User: The target is an antibiotic biosynthesis monooxygenase from an Anaerolineae bacterium.

Target sequence: MAYLFIRHTVKDYPAWKAAFDSFIEMRRASGEKWYQIFHPTDDPNSLFLLFRWDTLTNVRTFMSNPELKKVMGTAEFTEAPEVPFFLKKYAQGKLS

Starting binder: EDEEYVVWVFSPNDWIFVLDDSQVESPEQLKEVVKEFLEMAAKHTGGLSEEFQAEILKGFEKRLDEE

This is the structural model for those sequences.
């Protein structure tokens, strides 16, 4: 089982949500178990997304889908991240 | 065993963090990991006020308690 945490800024939440909902069958078939969407009351376009997926492998496969890129408007992730989030502190503090 | 987190960063406000079940041993540990992650993420992204972090954590904990 995998947990997926996404920070995502959208241009228009209602339009984004319609696109997100249109993927529900694809996401379920690909391994998604549930989702939650959060945003501040005063900024509905500033999203924090939580997902539970069946496997990490299925997450990677889904994230490679060109239909997702086209519909979600996240065009600029084809390159390696320039400033990766550094998370070793969390792993070292709790996973040993 | 301490560096197996997967993170894709596109910009300060667009990133993906993935946590596998093998990296935590209990729901309690998972809640702590998520709390600490949110605190650290707030240093690198805007719009993660303490109030918003608490709301996210509360929603996540509710889902975990339902499992």
């Amino acid at each position: 089982m995998a947990y997926l945490f996404i920070r995502h800024t959208v241009k228009d939440y209602p339009a984004w949500k319609a696109a997100f909902d249109s993927f529900i069958e694809m996401r379920r078939a690909s391994g998604e178990k549930w989702y939650q969407i959060f945003h501040p009351t005063d900024d509905p376009n500033s999203l924090f997304l939580l997902f539970r997926w069946d496997t990490l492998t299925n997450v990677r496969t889904f994230m490679s889908n060109p239909e997702l890129k086209k519909v979600m408007g996240t065009a600029e992730f084809t390159e390696a991240p320039e400033v990766p989030f550094f998370l070793k502190k969390y792993a070292q503090g709790k996973l040993s | 065993e301490d560096e197996e987190y997967v993170v894709w960063v596109f910009s300060p406000n667009d990133w993906i963090f993935v946590l596998d079940d093998s990296q935590v041993e209990s729901p309690e540990q998972l809640k702590e990991v998520v709390k600490e992650f949110l605190e650290m993420a707030a240093k690198h992204t805007g719009g993660l006020s303490e109030e918003f972090q608490a709301e996210i954590l509360k929603g996540f904990e509710k889902r975990l308690d339902e499992e």

Model: Every structure and outcome here is a model's prediction, not a laboratory measurement.

User: Which way does mutating binder Leu19 to Phe shift predicted affinity?

Model: Upward, making this mutant the reference. Position 19, on the second strand, keeps its backbone hydrogen bond with target Tyr3. The new ring also lies against target Tyr3 and Phe5, probably covering that aromatic patch better than leucine does.

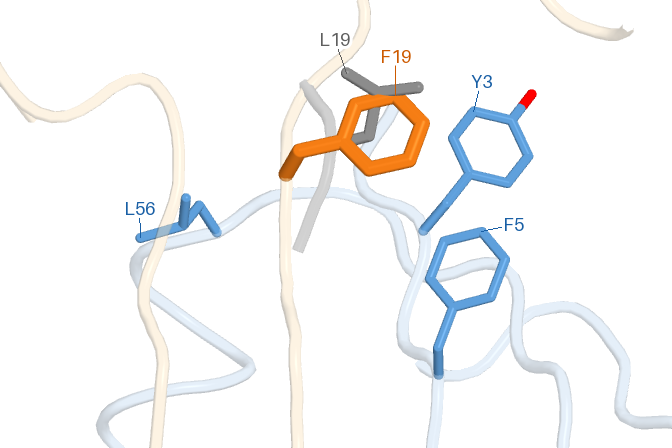
Leu19 to Phe beside target Tyr3, Phe5 and Leu56, with the old side chain gray, the new orange and the target blue. Throughout, dashed lines are the polar contacts of just the one model drawn; the text goes by what most predictions agree on, which may be fewer bonds.

User: Does Val9 to Tyr with Phe10 to Leu, both on the first strand, at least match the reference?

Model: It is predicted to surpass it, so both carry forward. Where Val9 only grazes target Ala80, tyrosine meets target Phe85 and forms backbone hydrogen bonds with Thr78. Leu10 keeps target Phe77 and adds Glu76. The strand seems better anchored, though neither mutation can take sole credit.

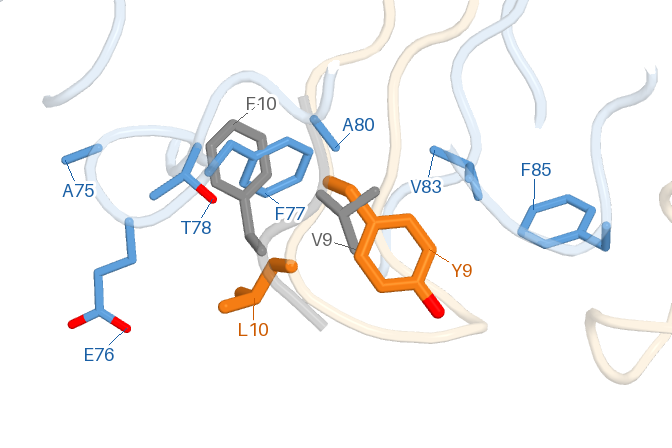
Val9 to Tyr and Phe10 to Leu near target Glu76, Phe77, Thr78 and Phe85.

User: Would Phe17 to Leu, Val34 to Leu and His44 to Lys together tighten or loosen the binder's hold?

Model: They are predicted to loosen it. Strand residue 17 keeps its backbone bond to target Phe5. In the first helix, residue 34 trades target Phe5 for Leu50, and residue 44 loses target Phe85, which flexible, charged lysine may suit less than a ring.

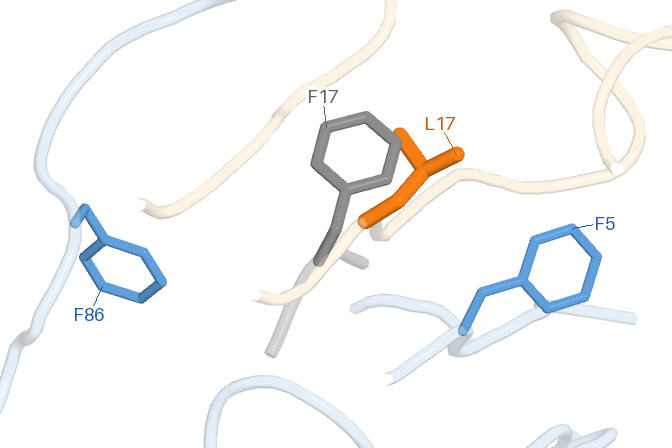
Phe17 to Leu beside target Phe5 and Phe86.

User: Where do the loop mutations Glu3 to Val and Asp21 to Glu, plus second-strand Asp14 to Thr, move affinity?

Model: Sharply downward, in the model. Val3 loses the salt bridge to target Arg60, and Thr14 loses hydrogen bonds to target His8 and Thr9. Glu21 gains a salt bridge to target Arg52, apparently too little to compensate.

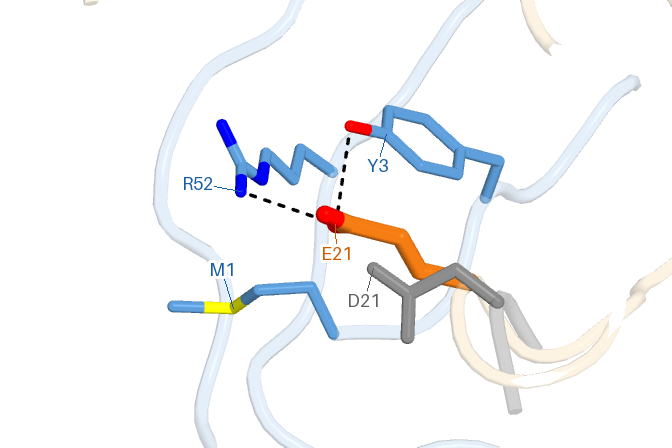
Asp21 to Glu beside target Met1, Tyr3 and Arg52.

User: Does a mutant with Trp8 to Tyr, Tyr9 to Ala and Val18 to Phe measure up?

Model: It is predicted to fall far short. First-strand Trp8 spans target Val59, Arg60, Met63 and Phe77 through Glu79, whereas the smaller tyrosine only skims the surface. Ala9 loses the bonds to target Thr78, and second-strand Phe18 swaps target Val59 for Arg60. The first strand probably loses its grip.

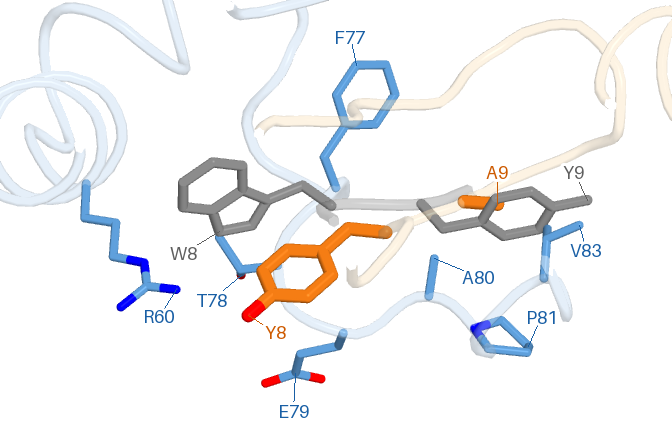
Trp8 to Tyr and Tyr9 to Ala near target Arg60, Phe77, Thr78 and Ala80.

User: Would Asn13 to Gly help or hurt?

Model: Predicted binding is much worse. Asn13, in the turn between the strands, merely brushes target Arg7, His8 and Thr9, so its own contacts explain little. Binder Val7 loses its backbone bond to target Ala80, suggesting that flexible glycine unsettles the hairpin.

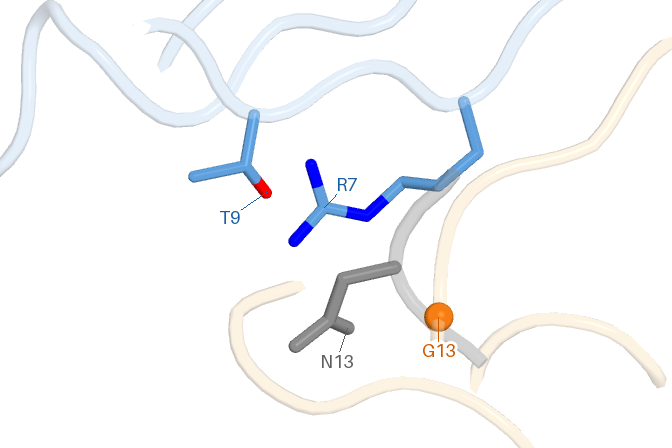
Asn13 to Gly near target Arg7 and Thr9.

User: What do Val6 to Glu and Trp8 to Tyr do to affinity?

Model: It is predicted to drop steeply. First-strand Glu6 gains a salt bridge to target Arg60 but gives up valine's contacts with Leu56 and Glu79, while Tyr8 finds no stable partner. The binder shifts, losing backbone bonds to target Thr78 and Ala80.

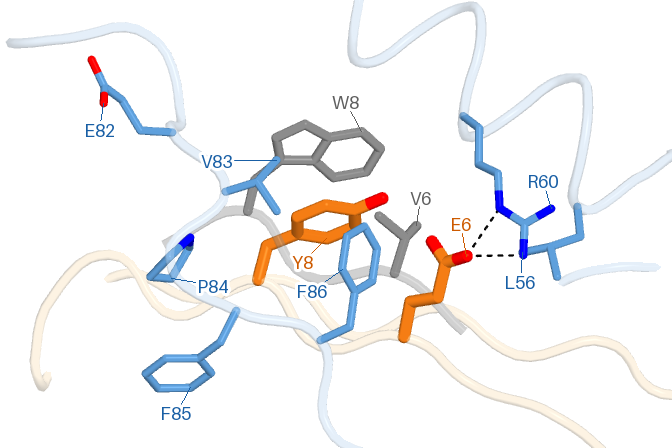
Val6 to Glu and Trp8 to Tyr near target Leu56, Arg60 and Phe85.

User: Is Tyr9 to Lys with Val34 to Arg as good as the reference?

Model: No, it is predicted to be far poorer, and the model cannot place it reliably. The original side chains meet target Phe85 and Phe5, respectively, and those nonpolar surfaces may not tolerate charges.

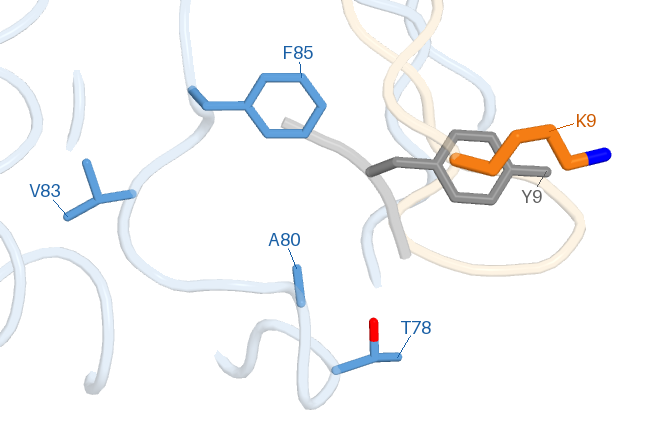
Tyr9 to Lys near target Thr78, Val83 and Phe85.

User: Would Val34 to Leu alone be a gain or a loss?

Model: A loss, the model says. Leucine keeps target Phe5 and adds Leu50, but binder Val6 and Trp8 lose target Glu79, and Val7 loses its bond to target Ala80. Extra bulk may disturb how the helix and strands sit together.

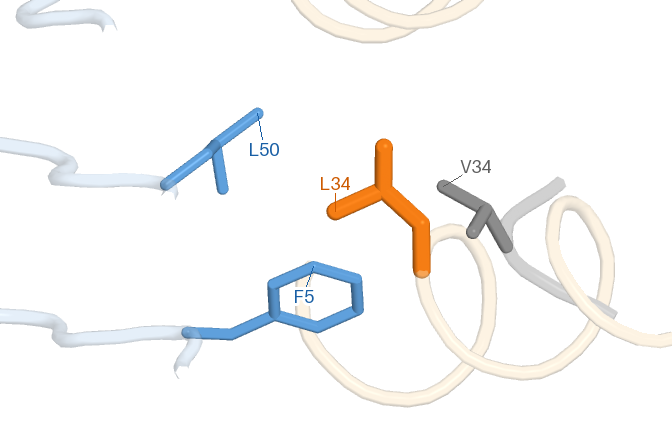
Val34 to Leu beside target Phe5 and Leu50.

User: How does affinity respond to Ile16 to Trp, Gly59 to Tyr and Glu67 to Ile?

Model: It is expected to plunge, and no trustworthy complex emerges. Second-strand Ile16 normally nestles against target Ile6, Met63 and Phe77, second-helix Gly59 bonds through its backbone to target Gln36, and terminal Glu67 engages target Trp34 and Arg52. Large rings may crowd the first two sites, but the causes are inseparable.

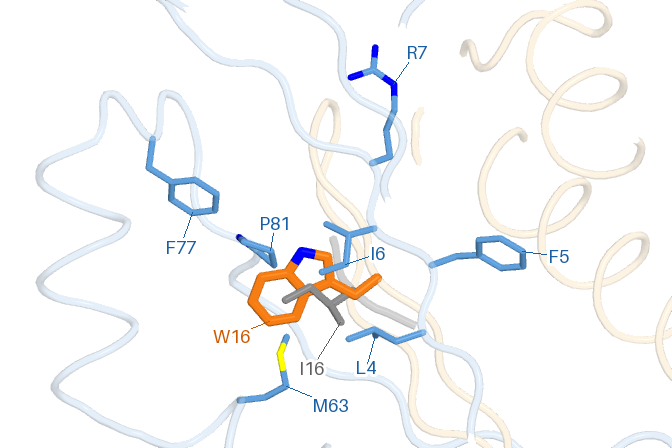
Ile16 to Trp among target Ile6, Met63 and Phe77.

User: Does combining Asp2 to Thr, Leu10 to Ala and Glu67 to Gln clear the reference's bar?

Model: Yes, it is predicted to do better, and becomes the reference. Loop residue 2 has no lasting contact either way. Ala10 keeps target Phe77 but drops Glu76, and Gln67 gives up the hydrogen bond to target Trp34 and the salt bridge to Arg52. The contacts do not explain the gain.

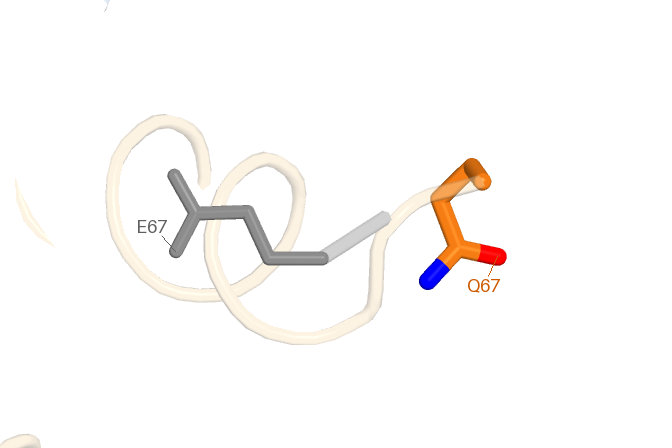
Glu67 to Gln, with the old binder laid onto the new pose and no target residue close enough to draw.

User: Suppose Asn13 goes to Tyr and Phe60 to Ser. How does that mutant fare?

Model: Far worse by prediction, with no dependable placement. Second-helix Phe60 sits against target Tyr3, Trp34 and Leu50, a hydrophobic patch that small, polar serine probably leaves uncovered. Replacing Asn13 in the turn may also contribute.

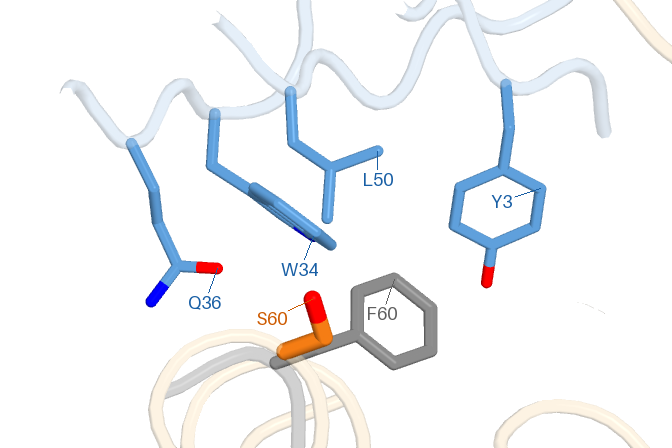
Phe60 to Ser near target Tyr3, Trp34 and Leu50.

User: In which direction do Phe17 to Leu, His44 to Lys and Arg63 to Lys push affinity?

Model: Strongly downward, the model predicts. Leu17 exchanges target Phe86 for Leu87, and Lys44 again loses target Phe85. Second-helix Lys63 still touches target Trp34 and Gln36 but lacks arginine's hydrogen bond to the target Tyr35 backbone, perhaps because it is shorter.

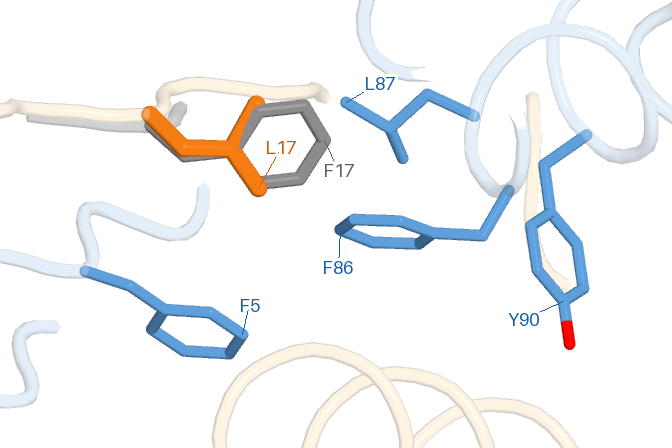
Phe17 to Leu near target Phe5, Phe86 and Leu87.

User: Does Asn13 to Gly hold up against the current reference?

Model: No, it again falls far short in prediction. Glycine only grazes target Arg7, while elsewhere binder Trp15, Phe17 and Thr45 lose contacts with target Phe85, Phe86 and Arg7, respectively. This too suggests an indirect effect through the turn.

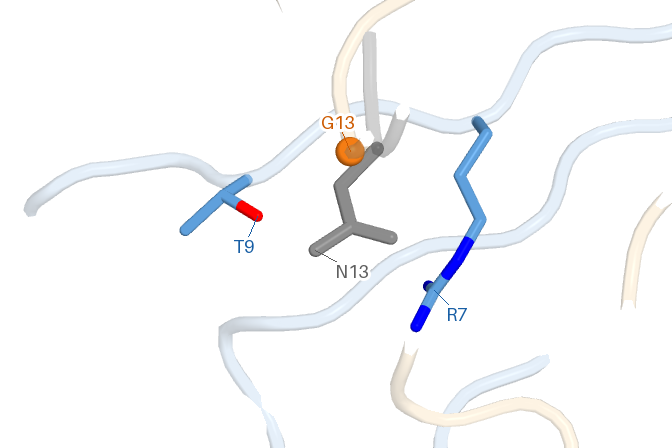
Asn13 to Gly near target Arg7 and Thr9.

User: Would Trp8 to Tyr, Asn13 to Gly and Trp15 to Tyr improve or weaken binding?

Model: They are predicted to weaken it greatly. Tyr8 retains only target Phe77. Second-strand Tyr15 keeps its backbone bond to target Arg7 but trades tryptophan's broad contact with Phe5, Arg7, Phe48 and Phe85 for Ala80. Gly13 is costly alone, so the tyrosines' share is uncertain.

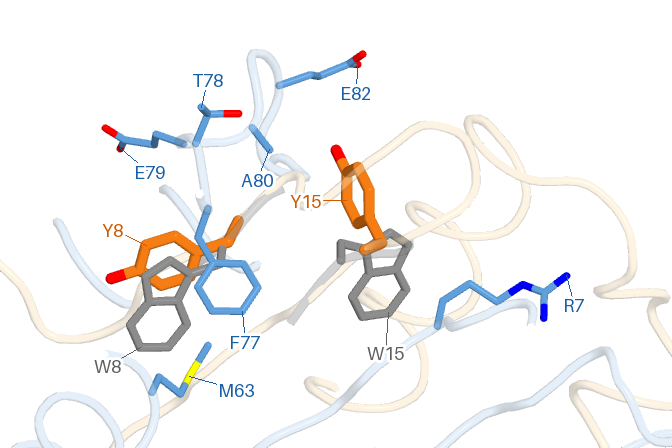
Trp8 to Tyr and Trp15 to Tyr near target Arg7, Phe77 and Ala80.

User: Which way does affinity go with Val18 to Leu, Asp21 to Met and Leu38 to Ile?

Model: Far down in the prediction, and the binder's position becomes uncertain. In the reference, Val18 fits against target Leu4, Leu56 and Val59, Asp21 hydrogen bonds to target Met1, and first-helix Leu38 meets target Phe48. Altered shapes or lost polarity could each be responsible.

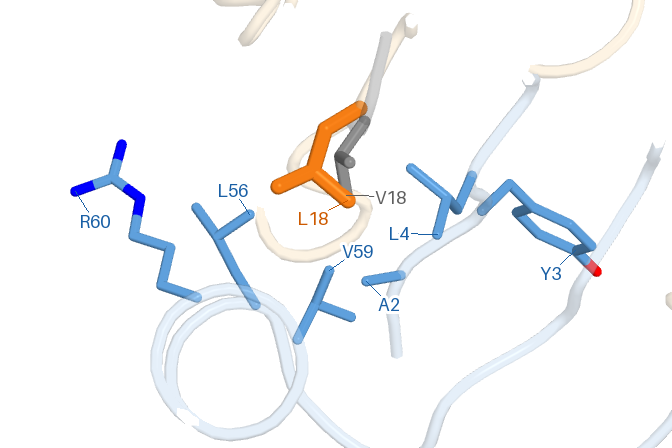
Val18 to Leu among target Leu4, Leu56 and Val59.

User: Can Glu3 to Val with Val6 to Glu equal the reference?

Model: No, predicted binding is weaker. The salt bridge to target Arg60 moves from binder position 3 to 6, while Val3 meets target Tyr90. Glu6 lies near the like-charged target Glu79, and that repulsion may contribute.

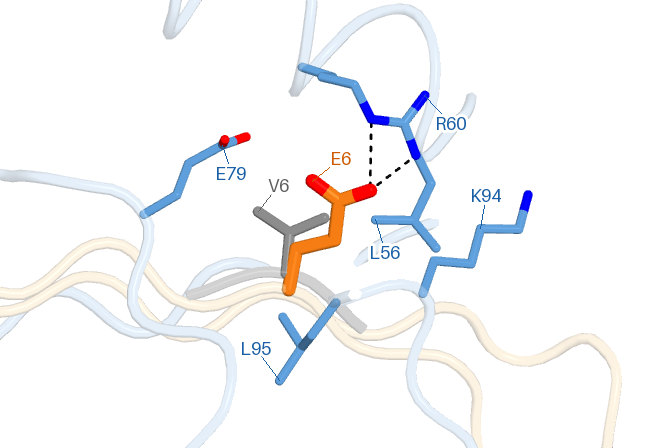
Val6 to Glu near target Leu56, Arg60 and Glu79.

User: Which design is best overall, and what does this target want?

Model: The best carries Thr2, Tyr9, Ala10, Phe19 and Gln67, and is predicted to bind far better than the start, with a confidently modelled interface.

Final binder: ETEEYVVWYASPNDWIFVFDDSQVESPEQLKEVVKEFLEMAAKHTGGLSEEFQAEILKGFEKRLDEQ

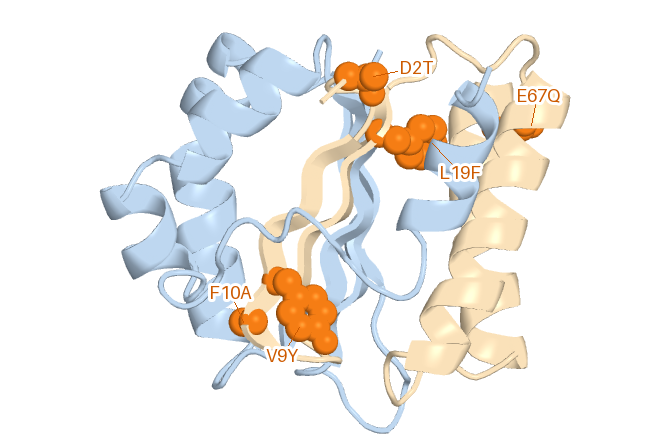
The final complex, with the target pale blue, the binder pale orange and changed side chains as orange spheres.

The predictions favor a hairpin that pairs backbones with the target on both sides: binder residues 15, 17 and 19 with target Arg7, Phe5 and Tyr3, and residues 7 and 9 with target Ala80 and Thr78. Single mutations support Phe19 over leucine, Asn13 over glycine and Val34 over leucine.

Combined mutations suggest, less firmly, keeping broad aromatic side chains at binder positions 8, 9, 15, 17 and 60, and compact hydrophobic ones at 6, 16 and 18. They also favor binder Glu3, Asp14 and Arg63 for polar contacts and His44 against target Phe85. Position 10 can be small, and the salt bridge from position 67 appears dispensable.

The predictions argue against glycine in the turn, shrinking the large aromatic anchors, adding bulk at snug sites and putting charges at binder positions 6, 9 or 34.